The target is a bacterial pyridoxamine 5'-phosphate oxidase N-terminal domain-containing protein, and the binder is a minibinder of 94 residues.

Target sequence: MEQEMTLRDLANYLDNIGIQFLATIGLDGKPKVRPMQYMVLEDGKLWFCTNSKKEVYAELQANPFVELCGCKLERDEMQTPWIRFSAEAVFEERQNIRDAIIDKSAIVNALYKNMRDNPIFKVFYLKDIDGWMTNLGHVKGLENRDEFARPIHFKF

Starting design: GSASGLSAEERARLRKEIQDTQAQVILLEEEENMEKIAASVVKNMIEFAKNPRLRAILREALAKVEAAQAAGDKKGVRQAIQDLMVKLAELARQ

The site has two neighbouring parts. The binder's first helix crosses target residues D15, I19, P35, Q37 and K72, and the loop after it reaches K54. Its second helix lies along the target's largely helical stretch from I102 to K113, and both helices touch I107. All structures and outcomes here are computed, with a prediction deciding each comparison in place of a laboratory measurement.

Each trial edits the running best, which at first is the starting design. Edits always refer to binder residues.

## Trial 1: D20→F and L27→F

With D20→F and L27→F in the first helix, predicted affinity is lower. Binder D20 only grazes target D15, whereas F20 rests against Q37 and K104. Binder L27 nestles among target I19, P35, Q37 and I107; F27 reaches M36 but gives up both isoleucines. A flat ring may fit this spot less well than branched leucine, although either edit could be responsible.

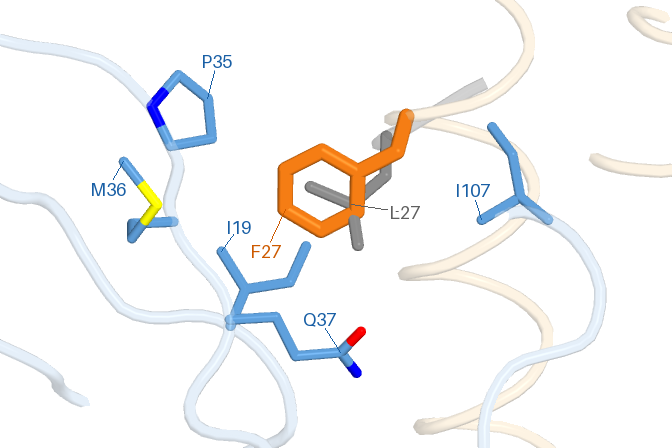
L27→F beside target I19, P35, M36, Q37 and I107, with the old side chain gray, the new one orange and target residues blue. These views use one predicted model apiece and draw its polar contacts as dashes; a bond that most other predictions lack is treated as absent in the text.

## Trial 2: A23→Q

A23→Q, also in the first helix, comes out behind in the prediction. The alanine's methyl group sits against target I19, and glutamine extends that contact to G18. Meanwhile binder K16 loses its hydrogen bond to the target's D15 backbone, and binder I26 leaves P35. The longer side chain probably nudges the helix out of place.

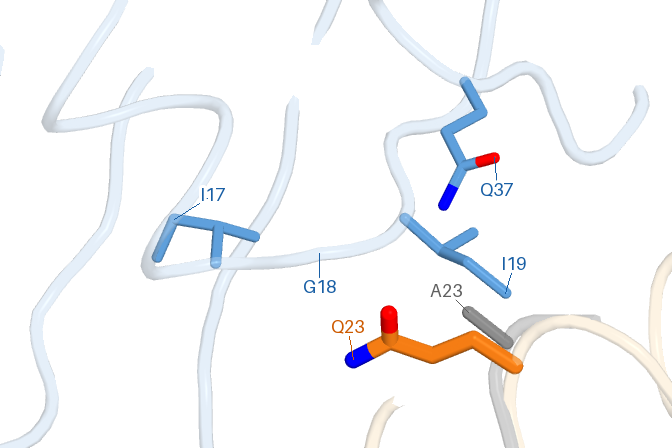
A23→Q with target I17, G18, I19 and Q37.

## Trial 3: A23→M and L27→F

Pairing A23→M with L27→F lowers predicted affinity. Methionine touches target I19, as alanine does, while F27 again trades I19 and I107 for M36. Binder Q24 also loses its hydrogen bond to target Q37 and its packing against I107. Both edits preserve hydrophobic character, so size or shape is the likelier problem.

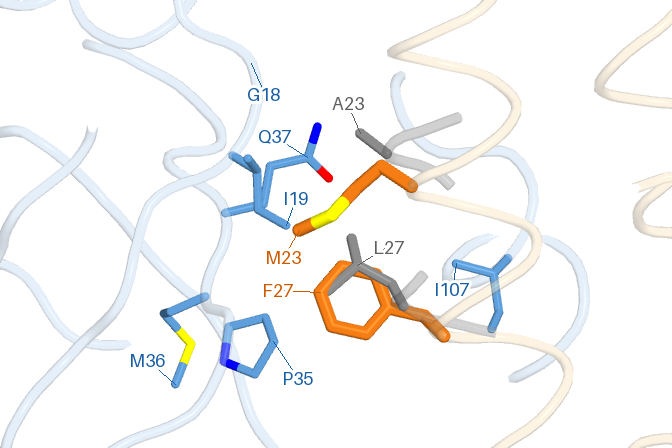
A23→M and L27→F near target I19, P35, M36, Q37 and I107.

## Trial 4: E31→K

The loop edit E31→K puts the design behind in the prediction. Binder E31 forms a salt bridge with target K54, and lysine replaces that attraction with two positive charges close together. Repulsion is the natural explanation, and it may also account for the first helix losing some contact with target D15, I19 and P35.

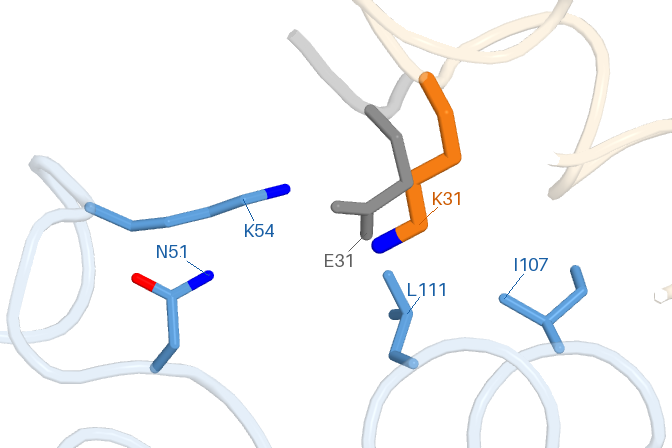
E31→K among target N51, K54, I107 and L111.

## Trial 5: E31→W and F48→V

Predicted affinity is much lower with E31→W and F48→V. Tryptophan leans on target K54 and L111 but cannot form the glutamate's salt bridge. In the second helix, binder F48 covers target K104, S105 and A106, whereas the shorter valine finds no lasting contact. The design plausibly loses an anchor in two separate places, and their shares of the drop are unknown.

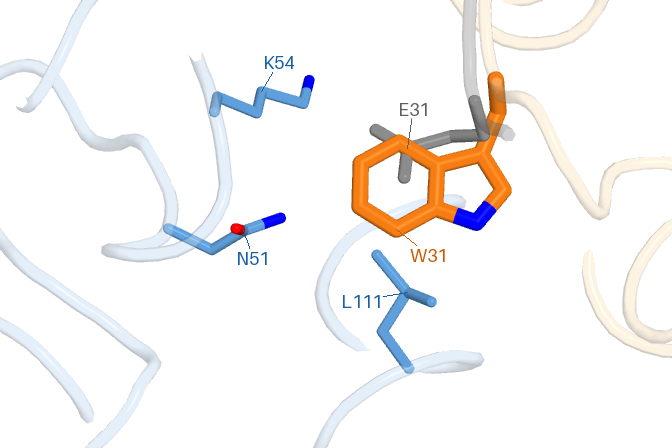
E31→W with target N51, K54 and L111.

## Trial 6: A23→L and I26→Y

A23→L with I26→Y comes out far behind in the prediction. Leucine adds target G18 to the alanine's contact with I19, while tyrosine keeps the isoleucine's contact with P35 but leaves I19. Binder Q24 loses its hydrogen bonds to target Q37 and the I107 backbone. Enlarging side chains a helical turn apart may lever this face away from its polar partners.

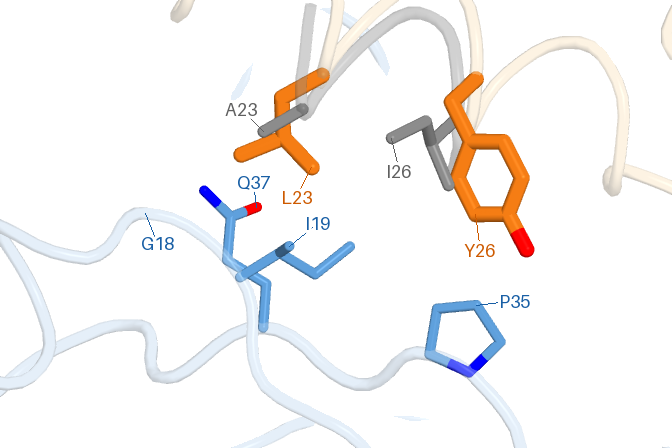
A23→L and I26→Y beside target G18, I19, P35 and Q37.

## Trial 7: Q19→D and Q24→T

Q19→D and Q24→T, both in the first helix, leave predicted affinity about the same. Binder Q19 hydrogen-bonds to target K72, and aspartate turns that link into a salt bridge. Threonine still touches target I107 but lacks the hydrogen bonds Q24 makes to Q37 and the I107 backbone. A gain may offset a loss, or neither edit may matter much. The starting design remains the running best.

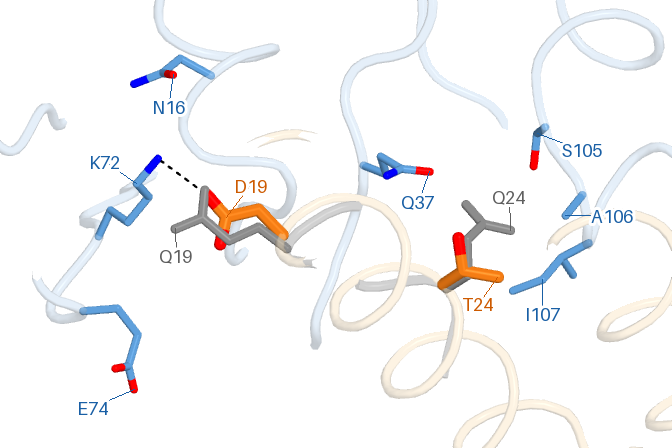
Q19→D and Q24→T near target Q37, K72, E74 and I107.

## Trial 8: E30→T

For E30→T, at the end of the first helix, predicted affinity is lower. Binder E30 lies against target P35, a reminder that a charged residue can also pack through its carbon chain. Threonine seems too short to reach, and a new salt bridge between binder K16 and target D15 does not make up the difference.

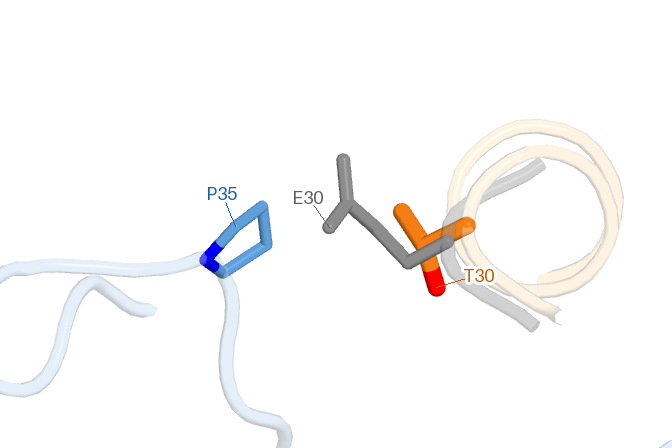
E30→T next to target P35.

## Trial 9: I37→K and N44→Q

The second-helix pair I37→K and N44→Q comes out ahead in the prediction. Lysine keeps the isoleucine's contact with target L111, presumably through its aliphatic stem. Binder N44 touches target A106 and hydrogen-bonds to its backbone and to N109. Glutamine gives up the backbone bond but keeps the rest, adding contact with A110 and a hydrogen bond to K113. Binder F48 now reaches target N109 too.

The wider reach at position 44 could explain the gain, though neither edit is tested alone. Both are carried forward in the new running best.

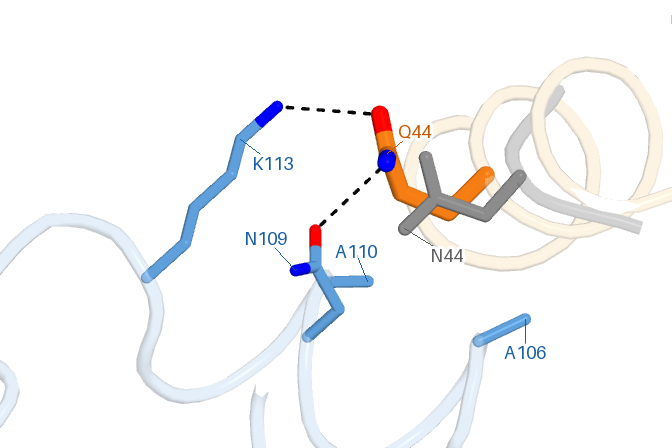
N44→Q with target A106, N109, A110 and K113.

## Trial 10: R15→H and Q44→Y

With R15→H and Q44→Y, predicted affinity is far lower. In the running best, R15 of the first helix has no stable partner, and histidine merely brushes target E74. Tyrosine spreads over target A106, N109, A110 and K113 but loses the glutamine's hydrogen bonds to N109 and K113. The larger change in contacts is at position 44, where a ring may be too bulky between the helices.

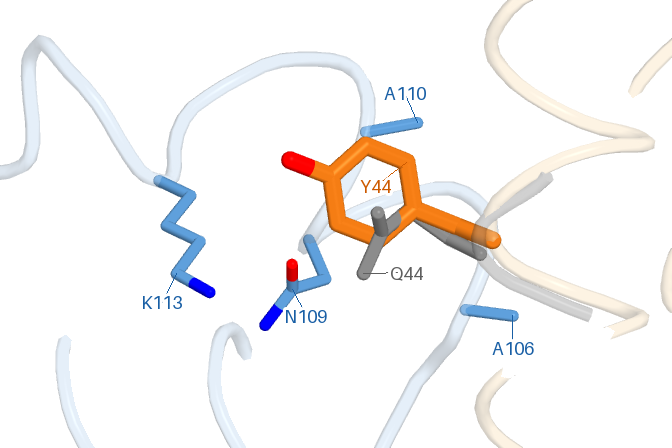
Q44→Y against target A106, N109, A110 and K113.

## Trial 11: F48→S

F48→S falls behind the running best in the prediction. The phenylalanine ring now covers target D103 through A106 as well as N109, while serine only just reaches A106. This single edit suggests that the ring's broad surface matters. Although the patch is largely polar, its backbone and side-chain carbons offer an aromatic group somewhere to rest.

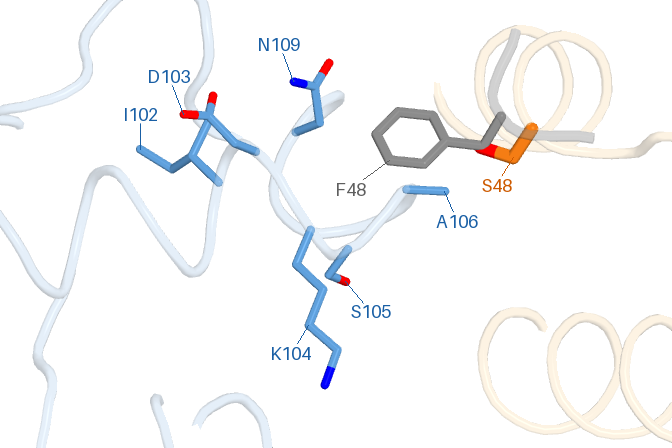
F48→S beside target D103, K104, S105, A106 and N109.

## Trial 12: Q44→S

Predicted affinity is higher with Q44→S. Serine gives up the glutamine's hydrogen bonds to target N109 and K113, keeps the packing against A106 and A110, and restores a hydrogen bond to the A106 backbone. A small side chain may let the helices sit snugly, with a short backbone bond worth more than flexible links to exposed side chains. S44 joins K37 in the running best.

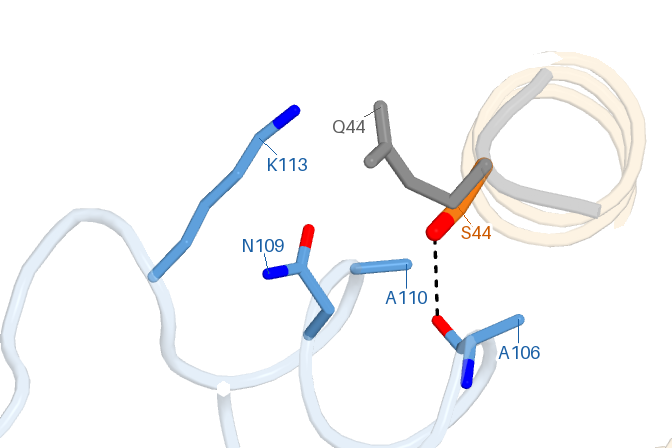
Q44→S with target A106, N109, A110 and K113.

## Trial 13: L27→Q and E32→R

L27→Q and E32→R together give lower predicted affinity. Loop position 32 has no persistent target contact with either side chain. At position 27, glutamine hydrogen-bonds to target Q37 but abandons the leucine's packing against I19, Q37 and I107. Losing that hydrophobic contact is the likelier cause, although an indirect effect of the charge reversal remains possible.

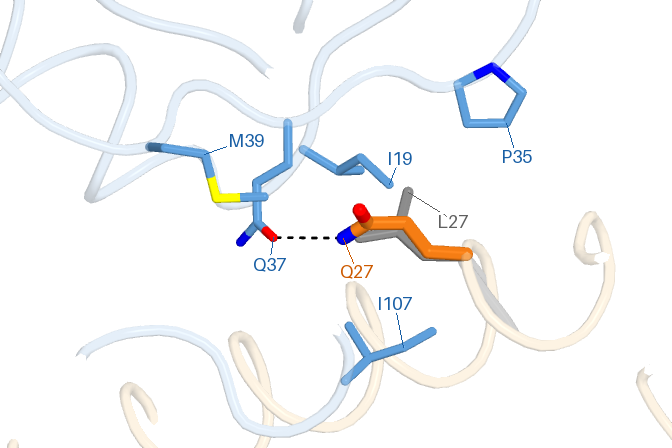
L27→Q among target I19, P35, Q37 and I107.

## Trial 14: E30→R and F48→Y

The prediction places E30→R with F48→Y behind the running best. Arginine lies against target P35, as glutamate does. Tyrosine keeps most of the phenylalanine's contacts and gains a hydrogen bond to the target's I102 backbone, but leaves D103. Farther away, binder Q24 loses its bonds to target Q37 and S105. Accommodating the hydroxyl may shift the binder, though the new charge at position 30 could also contribute.

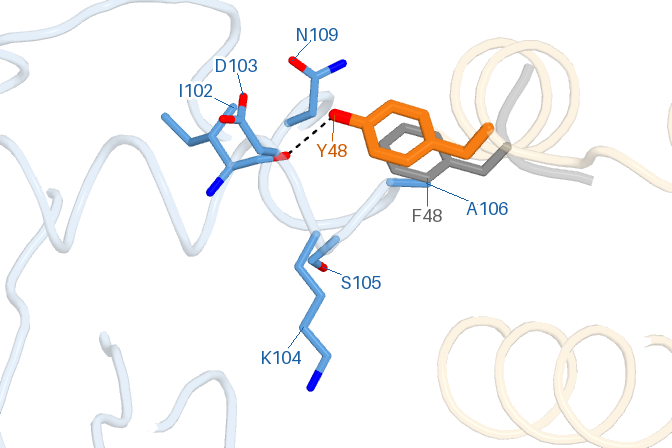
F48→Y along target I102 through A106 and N109.

## Trial 15: K16→S

K16→S leaves the design about level in the prediction. Binder K16, in the first helix, forms a salt bridge and a backbone hydrogen bond with target D15, while serine holds no contact. These links at the edge of the site appear to add little, perhaps because water competes for them. The running best keeps K16.

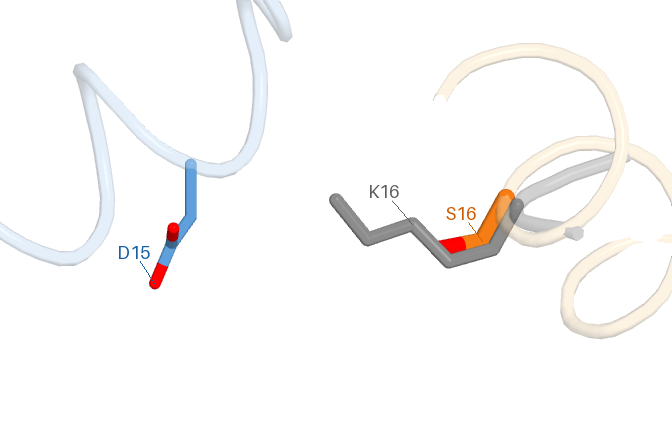
K16→S next to target D15.

## Trial 16: V41→A and F48→Y

Combining V41→A with F48→Y yields lower predicted affinity. Binder V41, in the second helix, fits against target I107 and A110, which alanine scarcely reaches. Tyrosine again bonds to the I102 backbone and leaves D103, and binder Q24 again loses its bonds to target Q37 and S105. The repetition hints that tyrosine causes the shift, while the smaller residue at position 41 probably leaves a gap.

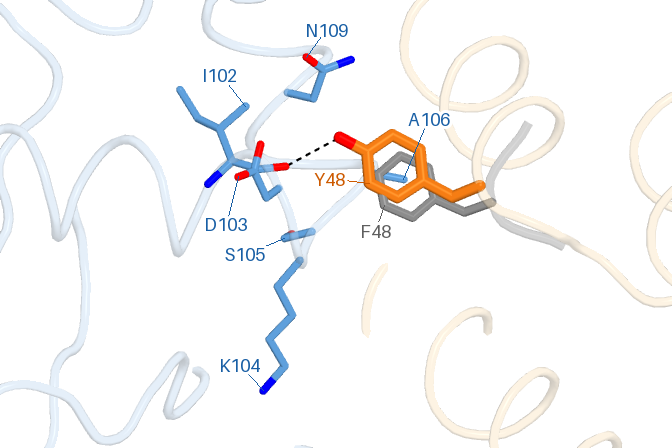
F48→Y with target I102, D103, K104, S105, A106 and N109.

## Trial 17: A23→T and F48→H

A23→T and F48→H come out behind in the prediction. Threonine keeps the alanine's contact with target I19 and adds Q37. Histidine holds on to target A106 and N109 but uncovers D103, K104 and S105. The smaller, more polar ring may be a poor substitute for phenylalanine, and threonine may crowd position 23; this pair cannot separate the two effects.

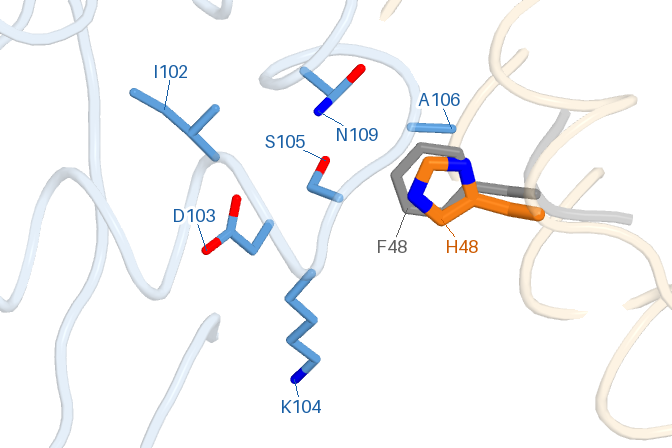
F48→H beside target D103, K104, S105, A106 and N109.

## Trial 18: Q19→M and S44→F

Predicted affinity is much lower after Q19→M and S44→F. Methionine touches target I17 and K72 but cannot replace the glutamine's hydrogen bonds to K72 and the backbone of D15 and N16. Phenylalanine extends the serine's packing to target N109 and K113 while losing the A106 backbone bond. As with tyrosine, a ring at position 44 accompanies a large drop, suggesting crowding, though both rings come with a second edit.

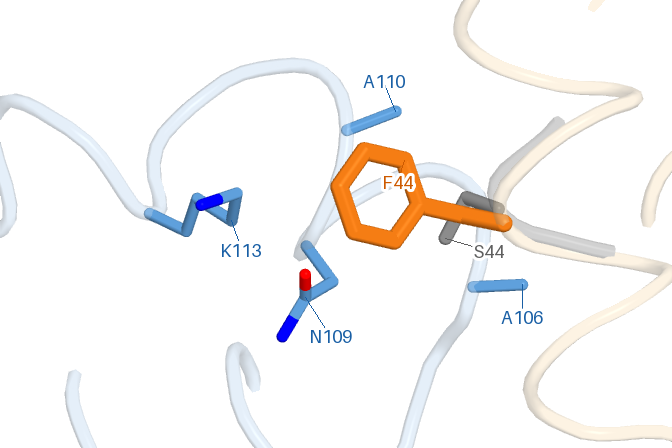
S44→F against target A106, N109, A110 and K113.

## What this target wants

The best design overall is that of trial 12, which differs from the start by I37→K and N44→S. Its predicted affinity is far higher than the starting design's, and its interface is modelled with confidence.

Final design: GSASGLSAEERARLRKEIQDTQAQVILLEEEENMEKKAASVVKSMIEFAKNPRLRAILREALAKVEAAQAAGDKKGVRQAIQDLMVKLAELARQ

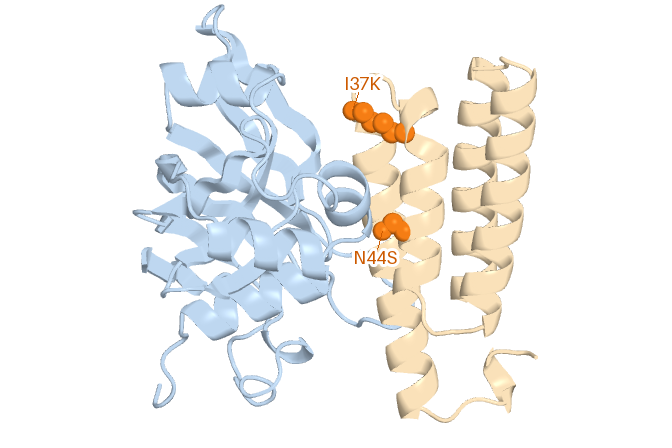
The final complex, with the target pale blue, the binder pale orange and the side chains that differ from the start as orange spheres.

On the binder's second helix, the predictions favor a small polar residue at position 44, with serine bonding to the target's A106 backbone, and phenylalanine at 48 to cover D103 through A106 and N109. Valine at 41 appears to suit target I107 and A110, and lysine at 37 preserves contact with L111, though neither is tested alone.

On the first helix and loop, they favor alanine at 23 against target I19, a side chain at 30 long enough to reach P35, and glutamate at 31 opposite K54. Evidence from paired edits supports keeping branched, hydrophobic I26 and L27. Binder Q19 and Q24 supply hydrogen bonds but tolerate a joint change to aspartate and threonine, and K16 appears dispensable.

The predictions argue against extra bulk at 23, rings at 26, 27 or 44, a positive charge at 31, and trading F48 for a smaller or more polar residue. Across this site, they favor side chains sized to the available space over those that simply touch more of the target.